Fitting an antibody to the toxin YoeB

This site on YoeB poses a mixed chemical problem. Greasy side chains on strands and loops lie near a helix bearing aspartates and a serine, so a binder has to cover hydrocarbon without leaving polar groups stranded. The target here, possibly a single domain of the protein, comes from the Parcubacteria group, and the binder is an antibody Fv. Every structure and binding effect below is a prediction, and nothing has been measured.

Target: MNLLKTKNYIKSTSSLPKKDQVMVLKQERLLAKDMFDSRLHTKKLSGFLNDKVFSFRITRNYRGIFRLSSNDIILFAIGHRKDIYDSLN

Starting antibody: VH: EVQLVESGGGLVQPGGSLRLSCAASGFDDDELAVHWVRQAPGKGLEWVAYINTVLGKKYYADSVKGRFTISADTSKNTAYLQMNSLRAEDTAVYYCARPKLWYLPRGFAYWGQGTLVTVSS VL: DIQMTQSPSSLSASVGDRVTITCRASQSISNYLAWYQQKPGKAPKLLIYSASRLQSGVPSRFSGSRSGTDFTLTISSLQPEDFATYYCQQAGTARGTFGQGTKVEIK

Antibody residues carry HC or LC for heavy or light chain, numbered sequentially along each, and residues without a prefix belong to the target. Initially, CDR-H3 reaches Phe48, Ile65, Phe76, Ala77, Asp83 and Ile84, while the light chain meets Gly47, Leu49 and Asp86. A script picks the substitutions, and each step is compared with the working design, the best so far.

1. What happens with HC Tyr103Ser and LC Tyr49Phe/Gly92Phe/Ala94Ile? The calculation strongly disfavors the set, and no reliable complex emerges. HC Tyr103 normally lies against Ile65, Phe76 and Ala77, a hydrophobic surface that serine is too small to cover. That is a plausible cause, though LC 92 and LC 94 also gain bulk beside the Gly47–Leu49 loop.

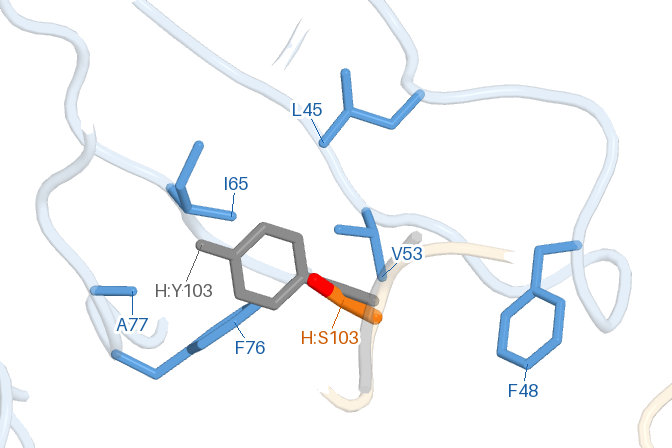
HC Tyr103Ser, laid onto the earlier pose near Ile65, Phe76 and Ala77, with the old side chain gray, the new one orange and target residues blue. Throughout, dashed lines are the polar contacts of just the one model drawn; the text follows the consensus of the predictions, so the two can differ.

2. How does HC Asp30Tyr/Tyr59Phe with LC Tyr32Gly/Ser50Gly fare? It is computed to be highly unfavorable. The substitutions remove an acid beside Lys7 and the LC Tyr32 ring that rests on Gly47, and the new glycines may loosen the light-chain loops. With the binding mode uncertain, the blame cannot be divided.

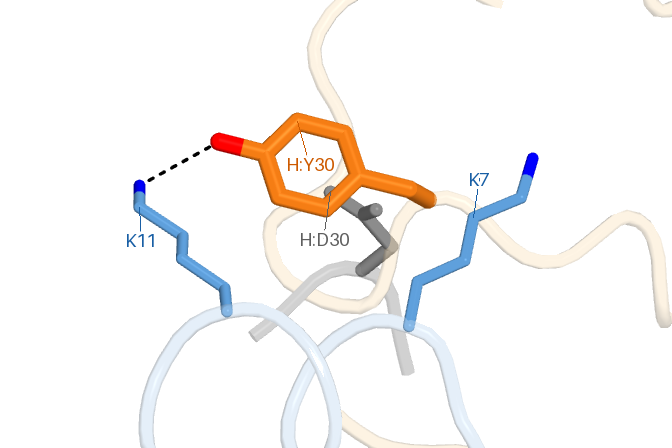
HC Asp30Tyr with target Lys7 and Lys11.

3. What about HC Arg106Gln with LC Gly92Leu? This pair is strongly favored by the calculation and becomes the working design. HC 106 trades a hydrogen bond to the Asp83 backbone for one to Ser87, and LC Leu92 settles against Phe48, which glycine only grazed. HC Pro105 shifts from Phe48 to Leu88, while HC Leu104 adds contact with Asp83 and Ser87. A closer fit along the helix may explain the gain, but neither substitution is tested alone.

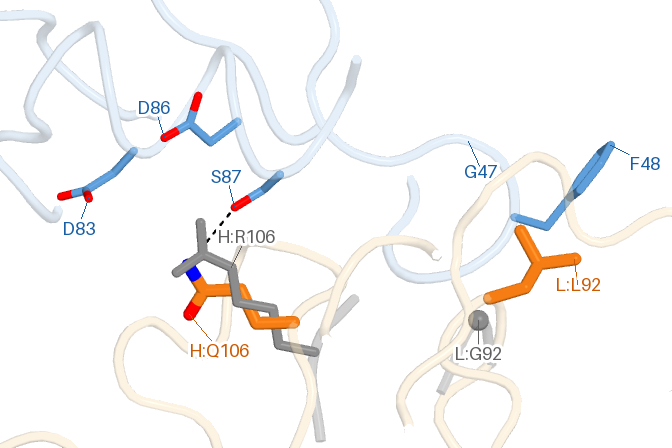
HC Arg106Gln and LC Gly92Leu near Phe48, Asp83 and Ser87.

4. Where does HC Glu31Asp with LC Asn31Phe lead? The result is computed to be unfavorable. The new ring lies against Leu88 and Asn89, which asparagine only brushed, and the shorter acid stays marginal. Elsewhere, HC Trp102 gains Phe48 and LC Arg53 bonds to Asn89, but HC Asp29 leaves Asn8, HC Leu104 leaves Asp83 and LC Ser50 loses its close fit with Ser87. Those losses seem to outweigh the gains.

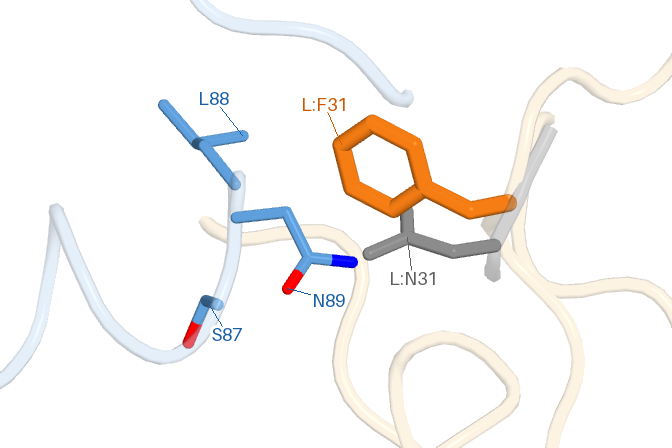
LC Asn31Phe beside Ser87, Leu88 and Asn89.

5. What does HC Leu101Asn/Tyr103Phe do? The calculation disfavors it by a wide margin. Phenylalanine keeps the tyrosine's contacts with Ile65, Phe76 and Ala77. Asparagine, however, gives up the leucine's hold on Asp83, and HC Leu104 loses that residue too. This points toward HC 101, since even an acidic residue has carbon atoms for a leucine to lean on.

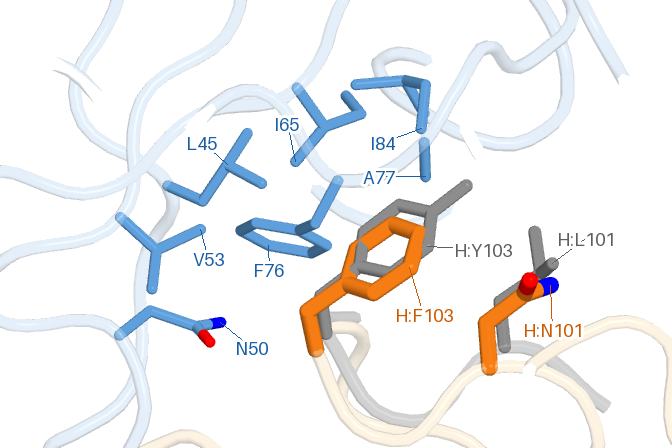
HC Tyr103Phe and Leu101Asn, with Ile65, Phe76, Ala77 and Ile84 among the target residues.

6. How does the calculation treat HC Leu55Phe/Leu104Ile with LC Tyr49Asn/Ser50Gly? It strongly disfavors them and cannot place the antibody with confidence. In the working design, HC Leu104 touches Asp83, Ile84 and Ser87, LC Tyr49 covers Asp86, and LC Ser50 bonds to the Ser87 backbone. Altering so much of the helix's support at once is probably too disruptive.

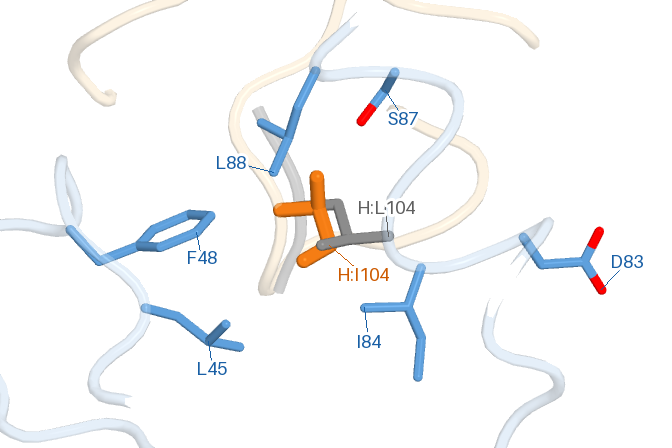
HC Leu104Ile near Asp83, Ile84, Ser87 and Leu88.

7. And HC Asp30Gly with LC Asn31Asp? These are computed to be very unfavorable. Glycine surrenders the contact with Lys7, and the new aspartate only skims Asn89. HC Asp29 also slips from Asn8, HC Tyr103 from Ala77 and HC Leu104 from Asp83, suggesting that changes at the rim can unsettle the center.

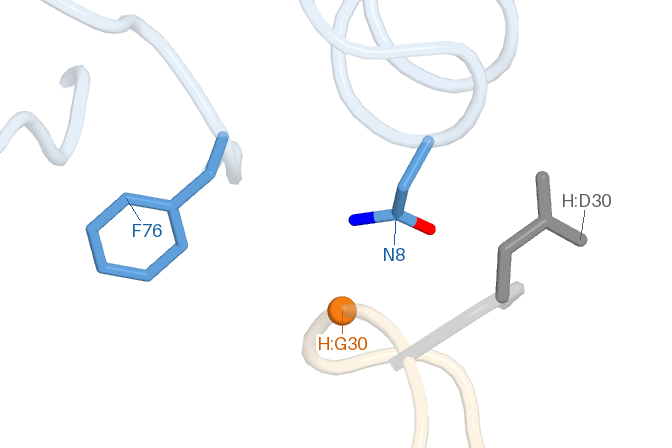
HC Asp30Gly near Asn8 and Phe76, with the old binder laid onto the new pose.

8. What comes of HC Pro105Ile with LC Leu92Ile? A large computed penalty follows, with no dependable model of the complex. The original residues meet Leu88 and Phe48, respectively. Both replacements are hydrophobic, so shape is the likelier issue: isoleucine branches close to the backbone and lacks the ring with which proline constrains a loop.

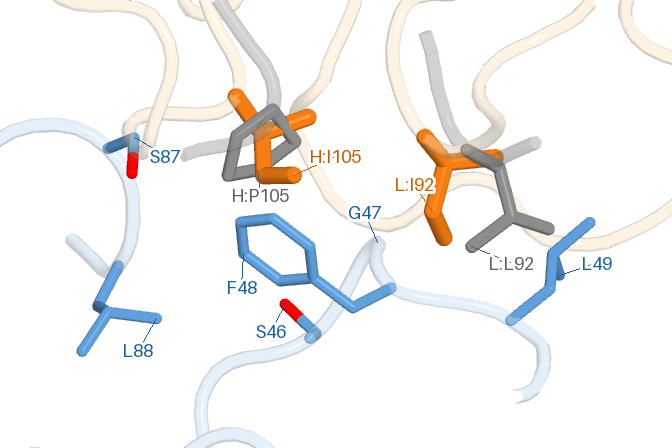
HC Pro105Ile and LC Leu92Ile near Phe48 and Leu88.

9. What is the effect of HC Gln106Arg/Ala109Asp with LC Asn31Gln/Leu92Gly? The calculation favors this set, and it becomes the working design, reversing both substitutions from step 3. The restored arginine now forms a salt bridge with Asp83 while bonding to Ser87. LC Gln31, longer than asparagine, reaches the Leu88 backbone, and HC Asp28 and HC Glu31 form hydrogen bonds with Asn8. These polar links apparently outweigh the reduced contact with Phe48. HC Asp109 has no steady target partner, so any contribution is presumably indirect.

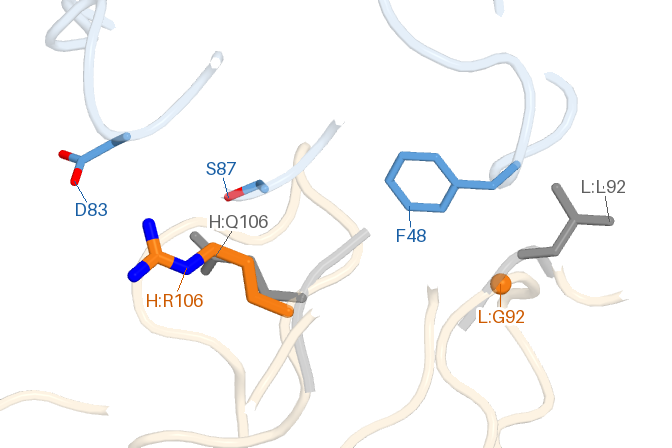
HC Gln106Arg and LC Leu92Gly with Phe48, Asp83 and Ser87.

10. How does HC Lys100Arg/Tyr103Phe turn out? It is computed to be favorable, and both substitutions are carried forward. Arginine makes a salt bridge to Asp83 where lysine had no stable contact. Phenylalanine, lacking the polar hydroxyl, adds Leu45 to the ring's hydrophobic neighbors, though CDR-H1 loses bonds to the Lys7 and Asn8 backbone. The credit cannot be split, but the result strengthens the suspicion that HC Leu101Asn caused the trouble in step 5.

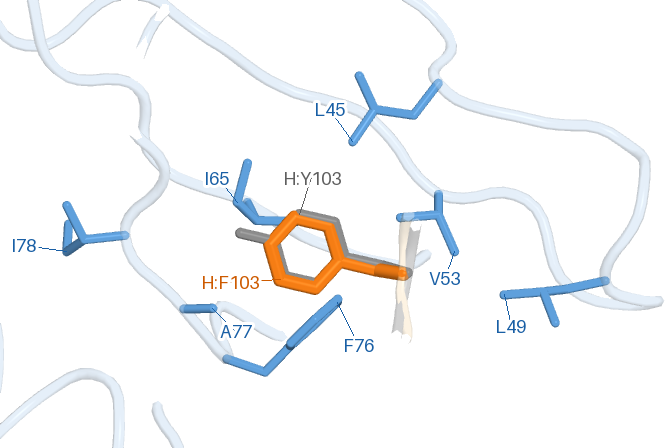
HC Tyr103Phe among Leu45, Ile65, Phe76 and Ala77.

11. What follows from HC Lys57Tyr/Leu104Val? The pair is heavily disfavored by the calculation. Tyrosine cannot reproduce the lysine's salt bridge to Asp51, and the shorter valine keeps Ile84 and Ser87 but misses Leu88. HC Arg106 also lets go of Asp83 and Ser87. New light-chain contacts with Ser46, Leu88 and Asn89 do not appear to compensate.

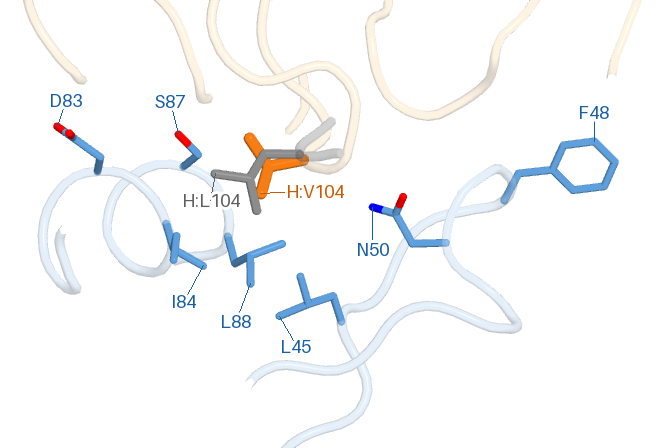
HC Leu104Val near Ile84, Ser87 and Leu88.

12. What about HC Asp28Glu/Arg106Gln with LC Arg53Lys/Thr93Leu? Together they are computed to be far less favorable. HC Gln106 keeps the Ser87 bond but forfeits the Asp83 salt bridge. LC Lys53 still touches Asp86, without arginine's salt bridge or backbone hydrogen bond, while the other substitutions remain peripheral. Lost charge pairing is the likely cost, although HC Gln106 belonged to a favored pair in step 3, so context matters.

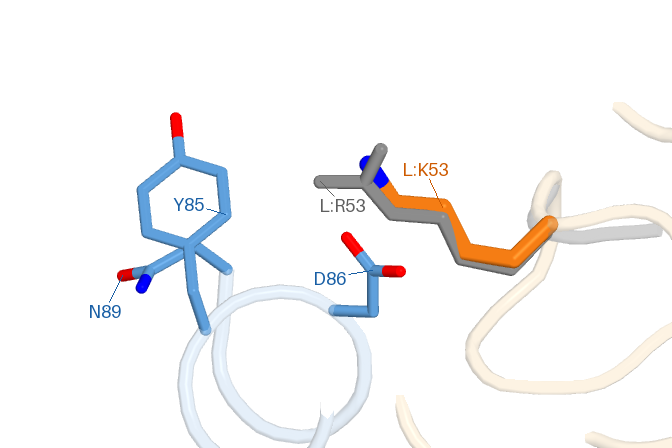
LC Arg53Lys with Tyr85, Asp86 and Asn89.

13. How is HC Glu31Met/Pro105Met judged? The calculation comes out strongly against it, leaving the antibody's position unresolved. HC Glu31 sits by the polar Asn8, and HC Pro105 now touches both Phe48 and Leu88. A long, flexible methionine may be a poor substitute for that compact ring, though either change could be responsible.

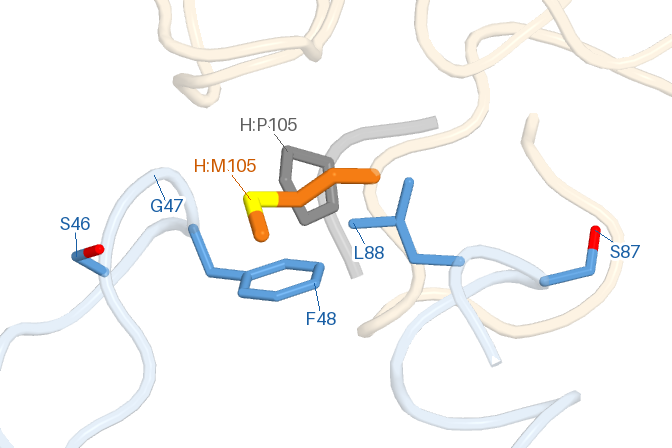
HC Pro105Met near Phe48 and Leu88.

14. What do HC Tyr59His and LC Ser50Gly bring? Their computed effect is sharply unfavorable. HC 59 has no lasting target contact in either form, whereas glycine at LC 50 loses serine's hydrogen bond and close fit with Ser87. HC Leu101 and LC Tyr49 also release Asp83 and Asp86. Despite new light-chain bonds to Leu88 and Asn89, the missing serine offers the most direct explanation.

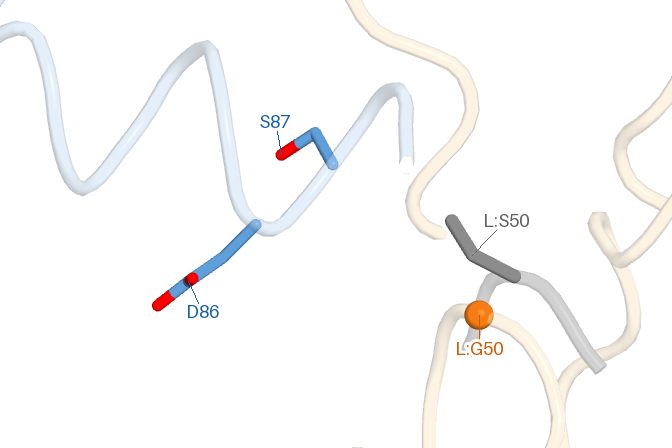
LC Ser50Gly beside Asp86 and Ser87.

15. Where does HC Val54Gln/Arg106Ser leave the design? It is greatly disfavored by the calculation, which yields no trustworthy arrangement. HC Val54 rests against Phe76 while its backbone bonds to Arg67, and a larger, polar glutamine may suit that spot poorly. Serine, meanwhile, has neither the charge nor the reach of arginine for Asp83.

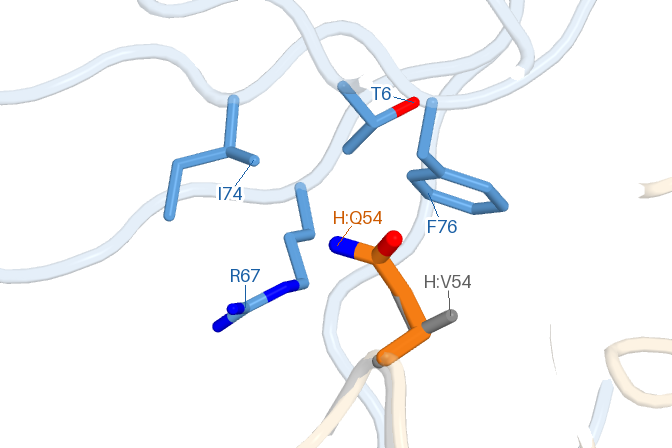
HC Val54Gln near Arg67 and Phe76.

16. What happens with HC Glu31Met/Phe103Val and LC Gln31Leu/Ser50Thr? The combination is computed to be deeply unfavorable, and its binding mode is unclear. Valine probably underfills the space among Leu45, Ile65, Phe76 and Ala77, echoing serine in step 1. Leucine also lacks the amide that LC Gln31 offers the Leu88 backbone, and threonine might crowd Ser87.

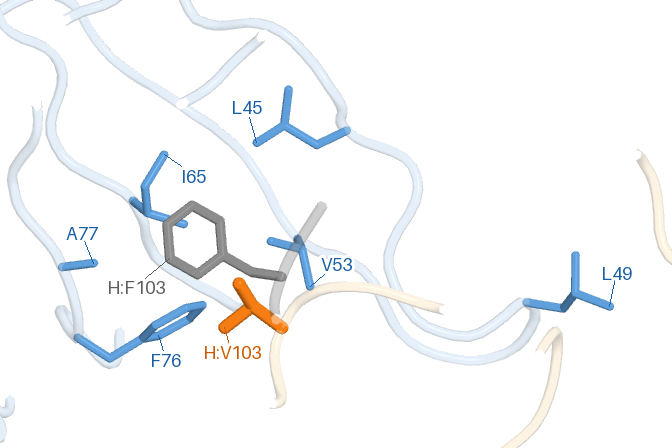
HC Phe103Val with Leu45, Ile65, Phe76 and Ala77.

17. How does HC Leu101Asn/Pro105Leu fare? Again the calculation strongly disfavors the change and settles on no convincing complex. The leucine against Asp83 and the proline against Phe48 and Leu88 both go. Each position has already featured in a large loss, so either may matter here.

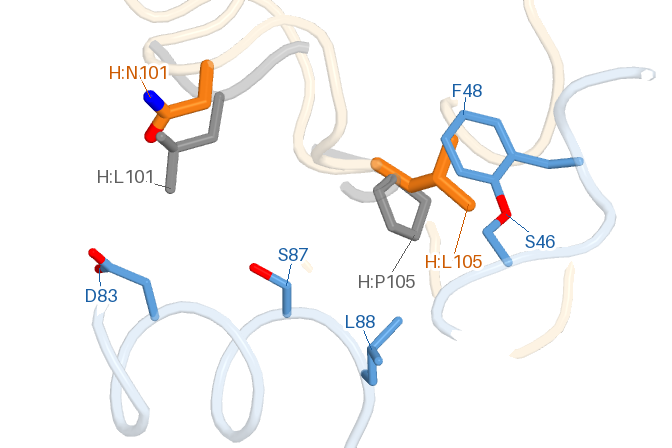
HC Pro105Leu and Leu101Asn, laid onto the earlier pose near Phe48, Asp83 and Leu88.

The best design overall comes from step 10. It differs from the start by HC Lys100Arg/Tyr103Phe/Ala109Asp and LC Asn31Gln, and the calculation favors it by a large margin, with a confidently modelled interface.

Final antibody: VH: EVQLVESGGGLVQPGGSLRLSCAASGFDDDELAVHWVRQAPGKGLEWVAYINTVLGKKYYADSVKGRFTISADTSKNTAYLQMNSLRAEDTAVYYCARPRLWFLPRGFDYWGQGTLVTVSS VL: DIQMTQSPSSLSASVGDRVTITCRASQSISQYLAWYQQKPGKAPKLLIYSASRLQSGVPSRFSGSRSGTDFTLTISSLQPEDFATYYCQQAGTARGTFGQGTKVEIK

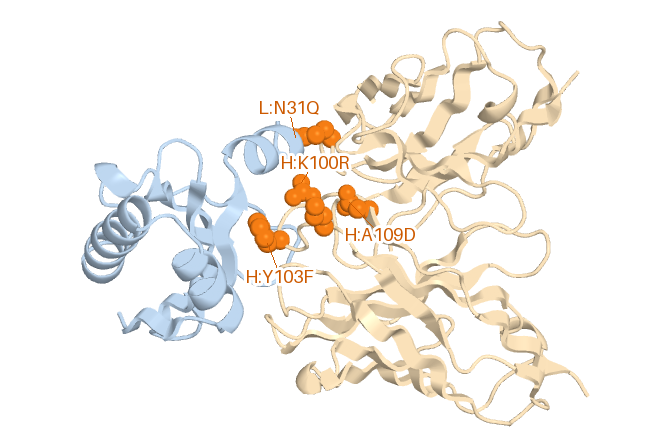
The final complex, with the target pale blue, the binder pale orange and side chains that differ from the start as orange spheres.

So what does this target want? The predictions favor an aromatic ring at HC 103 against Leu45, Ile65, Phe76 and Ala77, with HC Trp102 and HC Val54 also covering Phe76. They favor leucines at HC 101 and HC 104 along the helix, and proline at HC 105 against Phe48 and Leu88. The target's acids are best met by positive charges: arginines at HC 100 and HC 106 for Asp83, arginine at LC 53 for Asp86 and lysine at HC 57 for Asp51. LC Ser50 and LC Gln31 supply polar partners for the backbone of Ser87 and Leu88.

The calculations argue against shrinking the HC 103 ring, replacing the proline, shortening or rebranching HC Leu104, putting asparagine at HC 101 or glycine at LC 50, and giving up established salt bridges. Because every substitution was tried alongside others, these preferences remain inferences about individual positions.